Researcher: Let's open with the two chains. The target is a DinB superfamily protein from an unclassified planctomycete.

Target sequence: MNAKDVLRADLSRAHMMLKMLLGDLSDEDLLLRAVPGCNHLAWQLGHLIATEHQVGEMIEEGAMPMLPAGFIDQHGDDTASLDDPDAFLSKEAYLELYEKQRETFLGMLDRIEEARLDEPSPERMKRLAPNIGEMFHLMGSHELNHVGQITPVRRKLGKPIVM

Starting binder, 77 residues: SRYLRHSLRLQRIVFALENGNFREALRAIDDPDNAPAVEFLREMGMKNAAAFLEASDDPDAPEVLRRLREFRGERGF

Here is the predicted structure of the unmutated complex.
């Protein structure tokens, strides 16, 4: 198994776990804060989508699917405190956007020359992902971090343990 | 692979924090093999973890919060 195969498997596993834990949650459940002040899942989904779009654009400018107008700003630090349902999308809409971003991002991984995985990342990425291959890995690690934040919401709702 | 090991180490710390297992979180933070995962968490700004730690009456929560706030990233990541 080469580096691309491992990176693809990690991204696919993280995404499978995300969908599994969200499967029985409603749109209203996505706005639940497990404790006061934590980010709700709707914001977290938009944040994940926006981040993957931006990282993909750093790897290959113009490659990533367009996001709805204003989407990145709507899921930044200054919107994390919003609870208004009208400020956020449905679960189905977030998952459709994420699937399109992820499908394209995996396609980039398939096309990229393996030697490029060892090339330096852009300066602003160097602390978290020194090389291009680590930028692909980072999106899996980032998603997995947010997967871990679904469990407290499920517990508060009395949902079954899935993992 | 190094990618899988990092993901598993990160998951251990995050799940300990989210479940209120703060002694396990401190143990994981102190393990030198977890240093890259700990740095990742510090860089991310740990907004949800801070909320859980601030809401907790567990006597270990203030120390966990202090350890993770030693660096607060302002990344748009």
């Amino acid at each position: 198994m080469n580096a691309k195969d491992v990176l693809r498997a990690d991204l696919s596993r993280a995404h499978m776990m995300l969908k599994m834990l969200l499967g029985d949650l409603s749109d209203e459940d996505l706005l639940l804060r497990a404790v006061p002040g934590c980010n709700h899942l709707a914001w977290q989904l938009g944040h994940l989508i926006a981040t993957e779009h931006q990282v993909g654009e750093m790897i290959e400018e113009g490659a990533m699917p367009m996001l709805p107008a204003g989407f990145i700003d709507q899921h930044g630090d200054d919107t994390a405190s919003l609870d208004d349902p009208d400020a956020f999308l449905s679960k189905e809409a977030y998952l459709e956007l994420y699937e399109k971003q992820r499908e394209t991002f995996l396609g980039m991984l398939d096309r990229i020359e393996e030697a490029r995985l060892d090339e330096p990342s852009p300066e602003r990425m160097k602390r978290l992902a020194p090389n291009i291959g680590e930028m692909f890995h980072l999106m899996g690690s980032h998603e997995l971090n947010h997967v871990g934040q679904i469990t407290p919401v499920r517990r508060k709702l009395g949902k079954p343990i899935v993992m | 692979s190094r990618y899988l090991r990092h993901s598993l180490r990160l998951q251990r710390i995050v799940f300990a924090l989210e479940n209120g297992n703060f002694r396990e979180a401190l143990r994981a933070i102190d393990d030198p093999d977890n240093a890259p995962a700990v740095e990742f968490l510090r860089e991310m700004g740990m907004k949800n973890a801070a909320a859980f730690l601030e809401a907790s009456d567990d006597p270990d929560a203030p120390e966990v919060l202090r350890r993770l706030r030693e660096f607060r990233g302002e990344r748009g990541f």

How does the binder sit?

Modeller: Its first helix runs along the target's helices. Binder Tyr3 meets the target's Leu7 and His137, Leu10 and Gln11 meet Ser141 and Leu144, and Val14, Phe15 and Glu18 gather around Gly148. Binder helices 3 and 4 cover the rest: Glu43 pairs with the target's Arg127, Asn48 hydrogen-bonds in the target's 34-39 loop, and Phe52 rests on Val35 and Pro152. All of this is computed: the poses and the verdicts on binding come from a model's scoring of the interface, not from an experiment.

Researcher: The first round makes three edits: Tyr3 to Phe, Val14 to His and Phe52 to Asn. The old residues touch the target's Leu7 and His137, Gly148, and Val35 with Pro152, respectively. What is the expected effect on binding?

Modeller: Expected to diminish it. The model gives no reliable placement for the new side chains. One possible reason is that polar Asn suits the greasy Val35 and Pro152 poorly, but the three edits can't be separated. The starting design stays the working design.

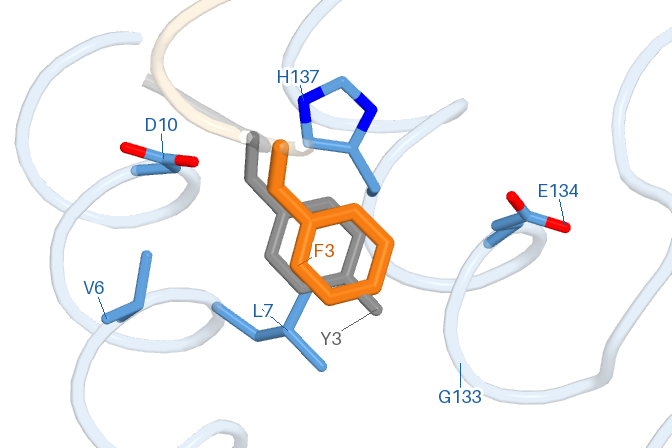
Tyr3 to Phe near the target's Val6, Leu7, Asp10, Gly133, Glu134 and His137, with the old side chain gray, the new one orange and the target's residues blue. The close-ups each come from a single predicted structure, whose polar contacts are dashed; the text counts only contacts that most of the models share.

Researcher: Next is a single edit in helix 1, Leu8 to Lys. The leucine only grazes the target's Arg13. Does the edit raise, lower or preserve binding?

Modeller: It raises predicted binding, so Lys8 is carried forward. The lysine itself makes no lasting contact. Elsewhere, Leu4 now meets the target's Val6 and Ser7 hydrogen-bonds to His137, while Phe40 trades Leu128 for Asn145 and Ala51 loses Gly37. The likely reason is that a charged side chain is more at ease than a greasy one where little of the target covers it.

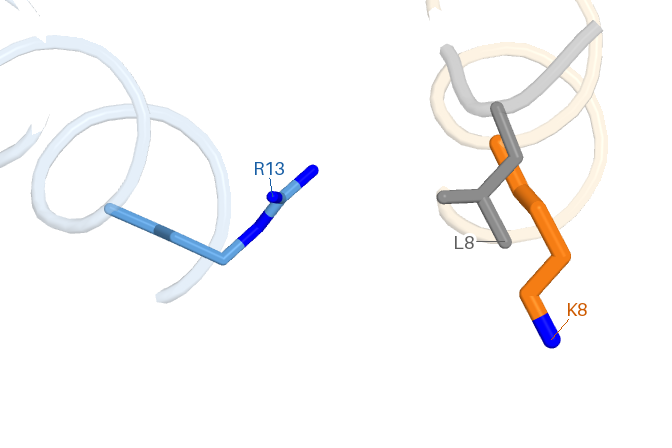
Leu8 to Lys, with the target's Arg13.

Researcher: On that working design, Ser1 to Pro, Gln11 to Asp and Phe52 to Met. Ser1 touches the target's Val6. Gln11 hydrogen-bonds to Arg13 and rests on Leu144. Phe52 now reaches Ala34, Val35, Cys38 and Pro152. Does recognition improve?

Modeller: No, predicted recognition worsens, and by a wide margin. The new side chains have no trustworthy positions, so the contacts can't explain the drop or say which edit causes it. The working design is unchanged.

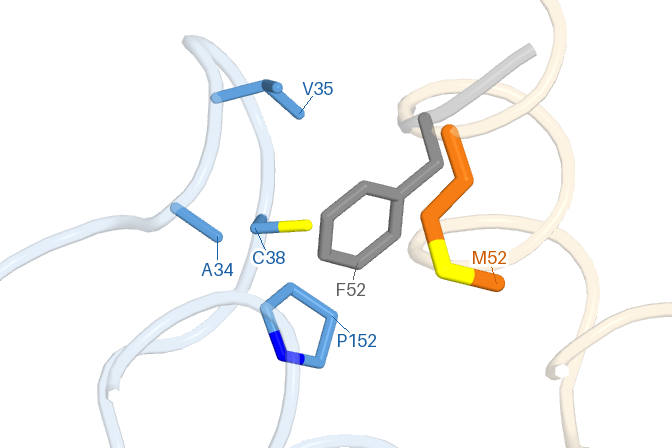
Phe52 to Met, with the target's Ala34, Val35, Cys38 and Pro152.

Researcher: Position 52 again: Phe52 to Trp, together with Gly45 to Thr in the loop before helix 4. Gly45 barely reaches the target's Asn145, and Phe52 has the same four neighbours as before. What is the expected effect?

Modeller: Expected to diminish binding, so neither edit is kept. Again the pose is too uncertain to read. Tryptophan may simply be too large for this spot, though the threonine could share the blame.

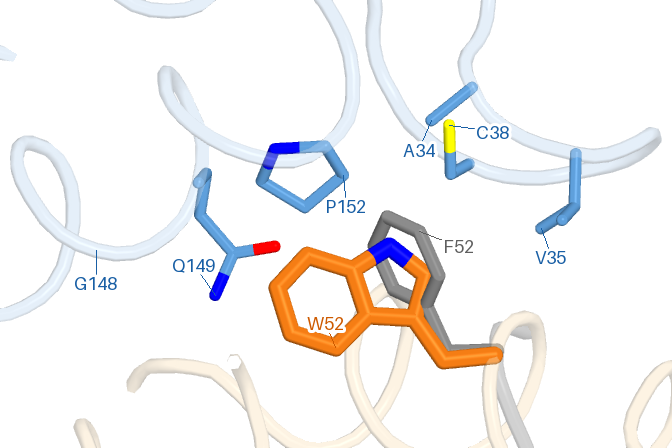
Phe52 to Trp, with the target's Ala34, Val35, Cys38, Gly148, Gln149 and Pro152.

Researcher: Now Phe52 to Leu, with Arg75 to Lys in helix 5. Arg75 has no lasting contact with the target. Is binding raised, lowered or preserved?

Modeller: Raised, by a large predicted step, and both edits join the working design. Leu52 keeps the target's Val35, Cys38 and Pro152 and gives up Ala34. Lys75 forms a salt bridge with the target's Asp77. A smaller greasy side chain and a new charge pair could each help, but this round doesn't divide the credit.

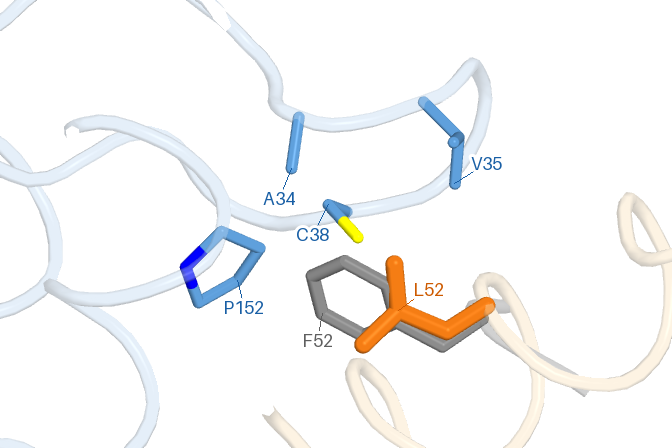
Phe52 to Leu, with the target's Ala34, Val35, Cys38 and Pro152.

Researcher: Then Glu18 to Tyr and Asn48 to Leu. Glu18 lies on the target's Gly148 and Gln149, and its backbone hydrogen-bonds to Arg155. Asn48 touches Cys38 and hydrogen-bonds to Gln149 and to the backbone of Asn39. Does this improve recognition?

Modeller: No, predicted recognition worsens, and the working design stands. Tyr18 keeps its predecessor's contacts and adds a hydrogen bond to the target's Asn145. Leu48 still touches Cys38 and Gln149 but loses both hydrogen bonds, since its side chain can't form any. That loss is the likelier cause, though not a proven one.

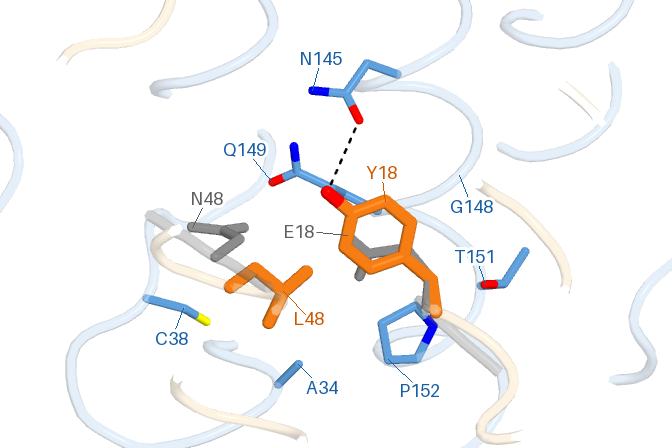
Glu18 to Tyr and Asn48 to Leu, with the target's Ala34, Cys38, Asn145, Gly148, Gln149, Thr151 and Pro152.

Researcher: Next, Phe15 to Ser and Ala51 to Trp. Phe15 sits among the target's Met17, Val147, Gly148, Thr151 and Met163; Ala51 touches Gly37. What should I expect for binding?

Modeller: Expected to diminish it greatly, so both edits are dropped. The new side chains can't be placed with confidence. Serine is probably too small and polar to replace a phenyl ring there, but the bulky tryptophan may hurt as well.

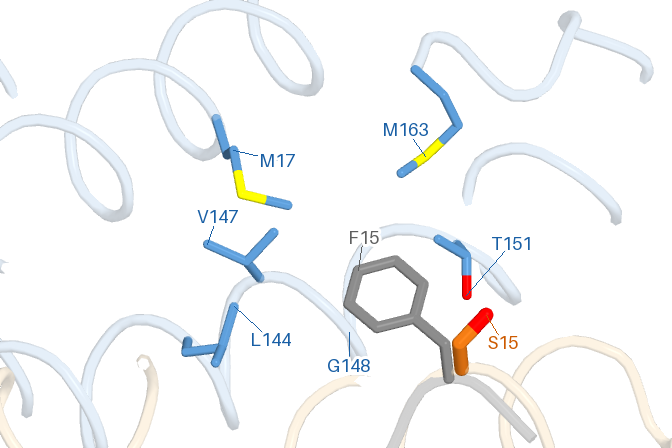
Phe15 to Ser, laid onto the earlier design's pose, with the target's Met17, Leu144, Val147, Gly148, Thr151 and Met163.

Researcher: His6 to Glu, Leu41 to Gly and Glu43 to Asp. His6 rests on the target's His137, Leu41 hardly meets Asn145, and Glu43 holds a salt bridge with Arg127 while lying on Leu128. Raised, lowered or preserved?

Modeller: Lowered, by a large predicted margin; the working design remains. There is no dependable pose. Aspartate keeps the negative charge but is shorter, so it may reach Arg127 less well. The other two edits could matter as much.

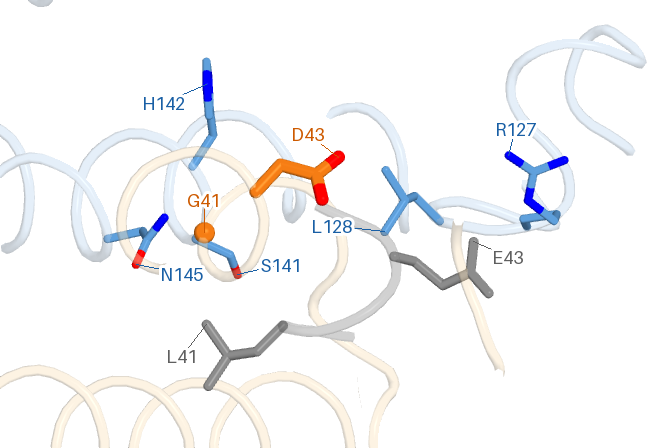
Glu43 to Asp and Leu41 to Gly, laid onto the earlier design's pose, with the target's Arg127, Leu128, Ser141, His142 and Asn145.

Researcher: Position 43 returns with Glu43 to Met, plus Ser1 to Leu and Asn48 to Thr. Ser1 touches the target's Val6, and the other two hold the contacts already described. Does recognition improve?

Modeller: No, it worsens greatly in the prediction, and nothing is kept. Met43 still lies on the target's Arg127 and Leu128, but an uncharged side chain can't keep the salt bridge. Thr48 holds Gln149 but loses the bond to Asn39's backbone, and Leu1 touches nothing steadily. Any of these losses may contribute.

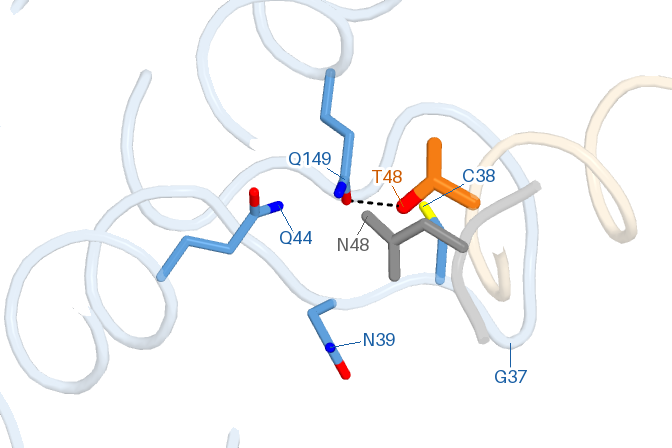
Asn48 to Thr, with the target's Gly37, Cys38, Asn39, Gln44 and Gln149.

Researcher: Ser7 to Arg and Lys47 to Gln. Ser7 hydrogen-bonds to the target's Asp10 and His137, and Lys47 to Asn39. What is the expected effect?

Modeller: Expected to diminish binding strongly, so the working design holds. Arg7 gains a salt bridge with the target's Asp10 but comes close to Arg13, and that like charge is a plausible cost. Gln47 switches to the backbone of Gly37. Gln11 also loses its hydrogen bond to Arg13.

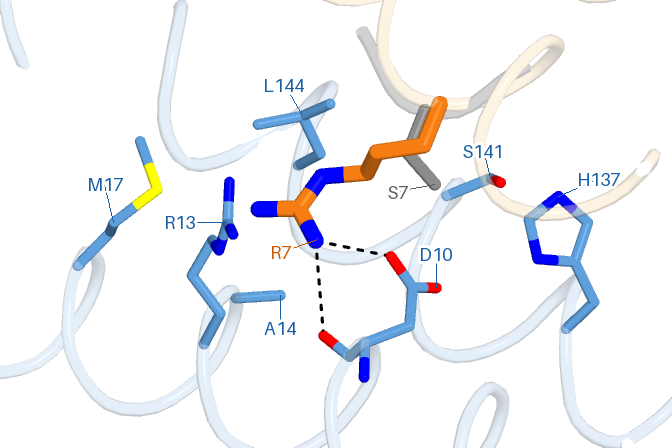
Ser7 to Arg, with the target's Asp10, Arg13, Ala14, Met17, His137, Ser141 and Leu144.

Researcher: One edit alone: Leu52 back to Phe. The leucine touches the target's Val35, Cys38 and Pro152. Does that raise, lower or preserve binding?

Modeller: It lowers predicted binding by a large margin, so Leu52 stays. Phe52 keeps only Val35, probably because the larger ring fits less well. With Lys75 present in both designs, this shows that the leucine itself matters.

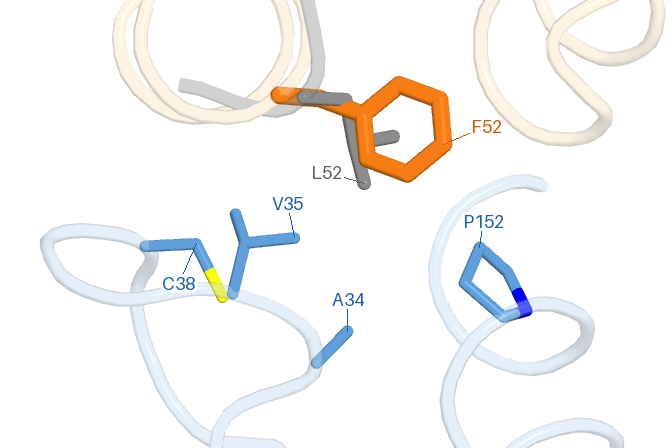
Leu52 to Phe, with the target's Ala34, Val35, Cys38 and Pro152.

Researcher: Asn19 to His and Glu43 to Arg. Asn19 hydrogen-bonds to the target's Thr151, and Glu43 has its salt bridge with Arg127. Is recognition better?

Modeller: No, predicted recognition is far worse, and both edits are discarded. Arg43 now sits near the target's Arg127, positive against positive, which is the likeliest problem. His19 swaps Thr151 for the backbone of Met163, and Phe15 loses Val147 and Gly148, so position 43 may not be the whole story.

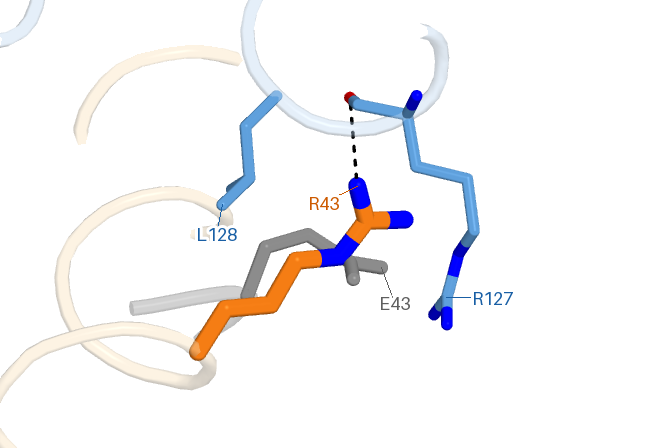
Glu43 to Arg, with the target's Arg127 and Leu128.

Researcher: Three edits along helix 1: Tyr3 to Arg, His6 to Phe and Glu18 to Phe. Tyr3 touches the target's Val6, Leu7, Gly133 and His137, His6 touches His137, and Glu18 lies on Gly148 and Gln149. What is expected?

Modeller: Expected to enhance binding, and all three are carried forward. Arg3 keeps the target's Leu7 and His137 and adds a salt bridge with Glu134, a natural match of charges. Phe6 stays on His137, and Phe18 keeps Glu18's contacts. Which edit helps most is unresolved.

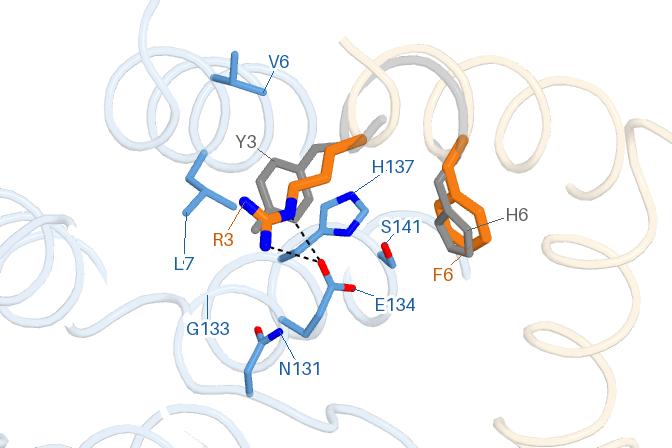
Tyr3 to Arg and His6 to Phe, with the target's Val6, Leu7, Asn131, Gly133, Glu134, His137 and Ser141.

Researcher: Val14 to Pro, Phe15 to Tyr and Lys47 to Arg. Val14 touches the target's Asn145 and Gly148, Phe15 now reaches Leu21 as well as its earlier neighbours, and Lys47 bonds to Asn39. Raised, lowered or preserved?

Modeller: Lowered, with a large predicted loss, so the working design is untouched. Tyr15 keeps only the target's Met163, perhaps because its hydroxyl is unwelcome among greasy neighbours. Pro14 loses Gly148, Arg47 makes only fleeting contact, and Arg3 loses its salt bridge, so the blame is shared.

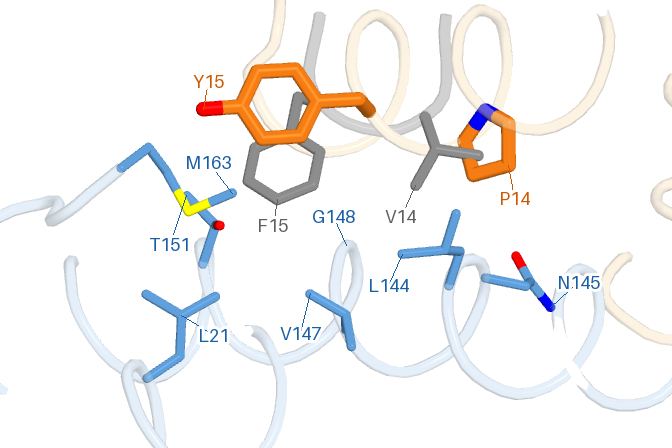
Phe15 to Tyr and Val14 to Pro, with the target's Leu21, Leu144, Asn145, Val147, Gly148, Thr151 and Met163.

Researcher: Ser7 to Val, alone. The serine hydrogen-bonds to the target's Asp10 and His137. Does recognition improve?

Modeller: No; predicted recognition is essentially unaffected, and Ser7 stays. Val7 only brushes the target and can't replace those hydrogen bonds, so they seem to count for little overall.

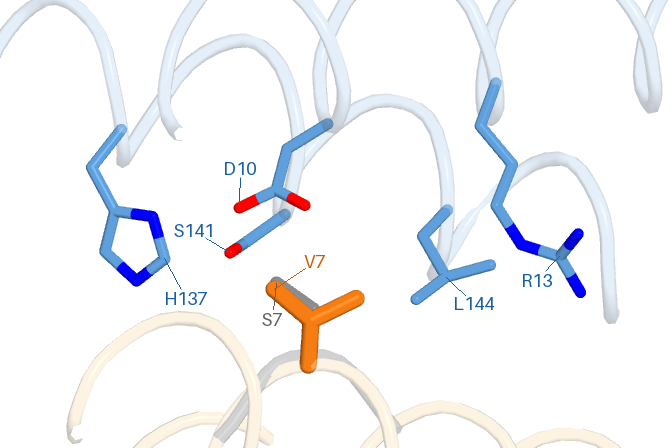
Ser7 to Val, with the target's Asp10, Arg13, His137, Ser141 and Leu144.

Researcher: And Asn48 to Ser, also alone? The asparagine touches the target's Cys38, Asn39 and Gln149, with hydrogen bonds to Gln149 and to both the side chain and backbone of Asn39.

Modeller: Expected to have no real effect, so Asn48 remains. Ser48 still touches Cys38 and keeps the bonds to Gln149 and Asn39's backbone. Those retained polar contacts probably explain the tie.

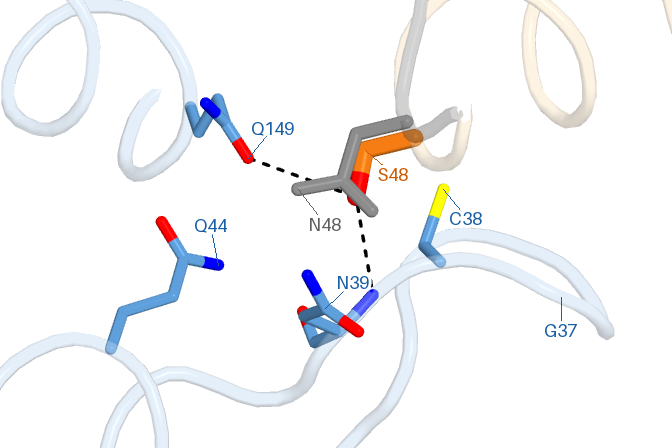
Asn48 to Ser, with the target's Gly37, Cys38, Asn39, Gln44 and Gln149.

Researcher: So which design finishes best?

Modeller: The one set by the Arg3, Phe6 and Phe18 round, which also carries Lys8, Leu52 and Lys75. It is predicted to bind far better than the start.

Final design: SRRLRFSKRLQRIVFALFNGNFREALRAIDDPDNAPAVEFLREMGMKNAAALLEASDDPDAPEVLRRLREFRGEKGF

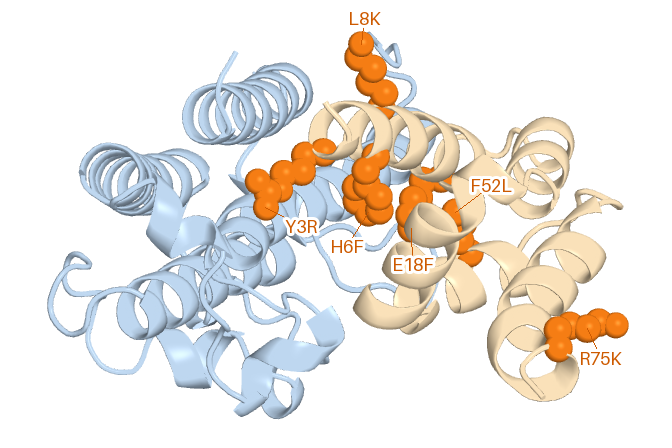
The whole final complex, target pale blue and binder pale orange, with side chains that differ from the start as orange spheres.

Researcher: What does this target want from a binder?

Modeller: The predictions favor leucine at 52, against the target's Val35 and Pro152. Phenylalanine there is clearly worse on its own, and Asn, Met and Trp appear only in losing sets. They favor phenylalanine at 15, in the greasy pocket by Val147 and Met163; Ser and Tyr both fail there, though in company.

At 43, keep glutamate facing the target's Arg127: Asp, Met and Arg all sit in losing combinations. At 48, choose a small polar residue that bonds to Gln149 and Asn39's backbone. Ser matches Asn, while Leu and Thr, which each lose at least one of those bonds, come with losses.

Arg3, Phe6 and Phe18 are favored as a group, and Lys75 arrives with Leu52, so their separate shares are unknown. Lys8 helps on its own without touching the target steadily. Position 7 tolerates Ser or Val, but Arg there falls in a losing pair. Above all, avoid positive charge beside the target's Arg127, and bulk or polarity where Leu52 sits.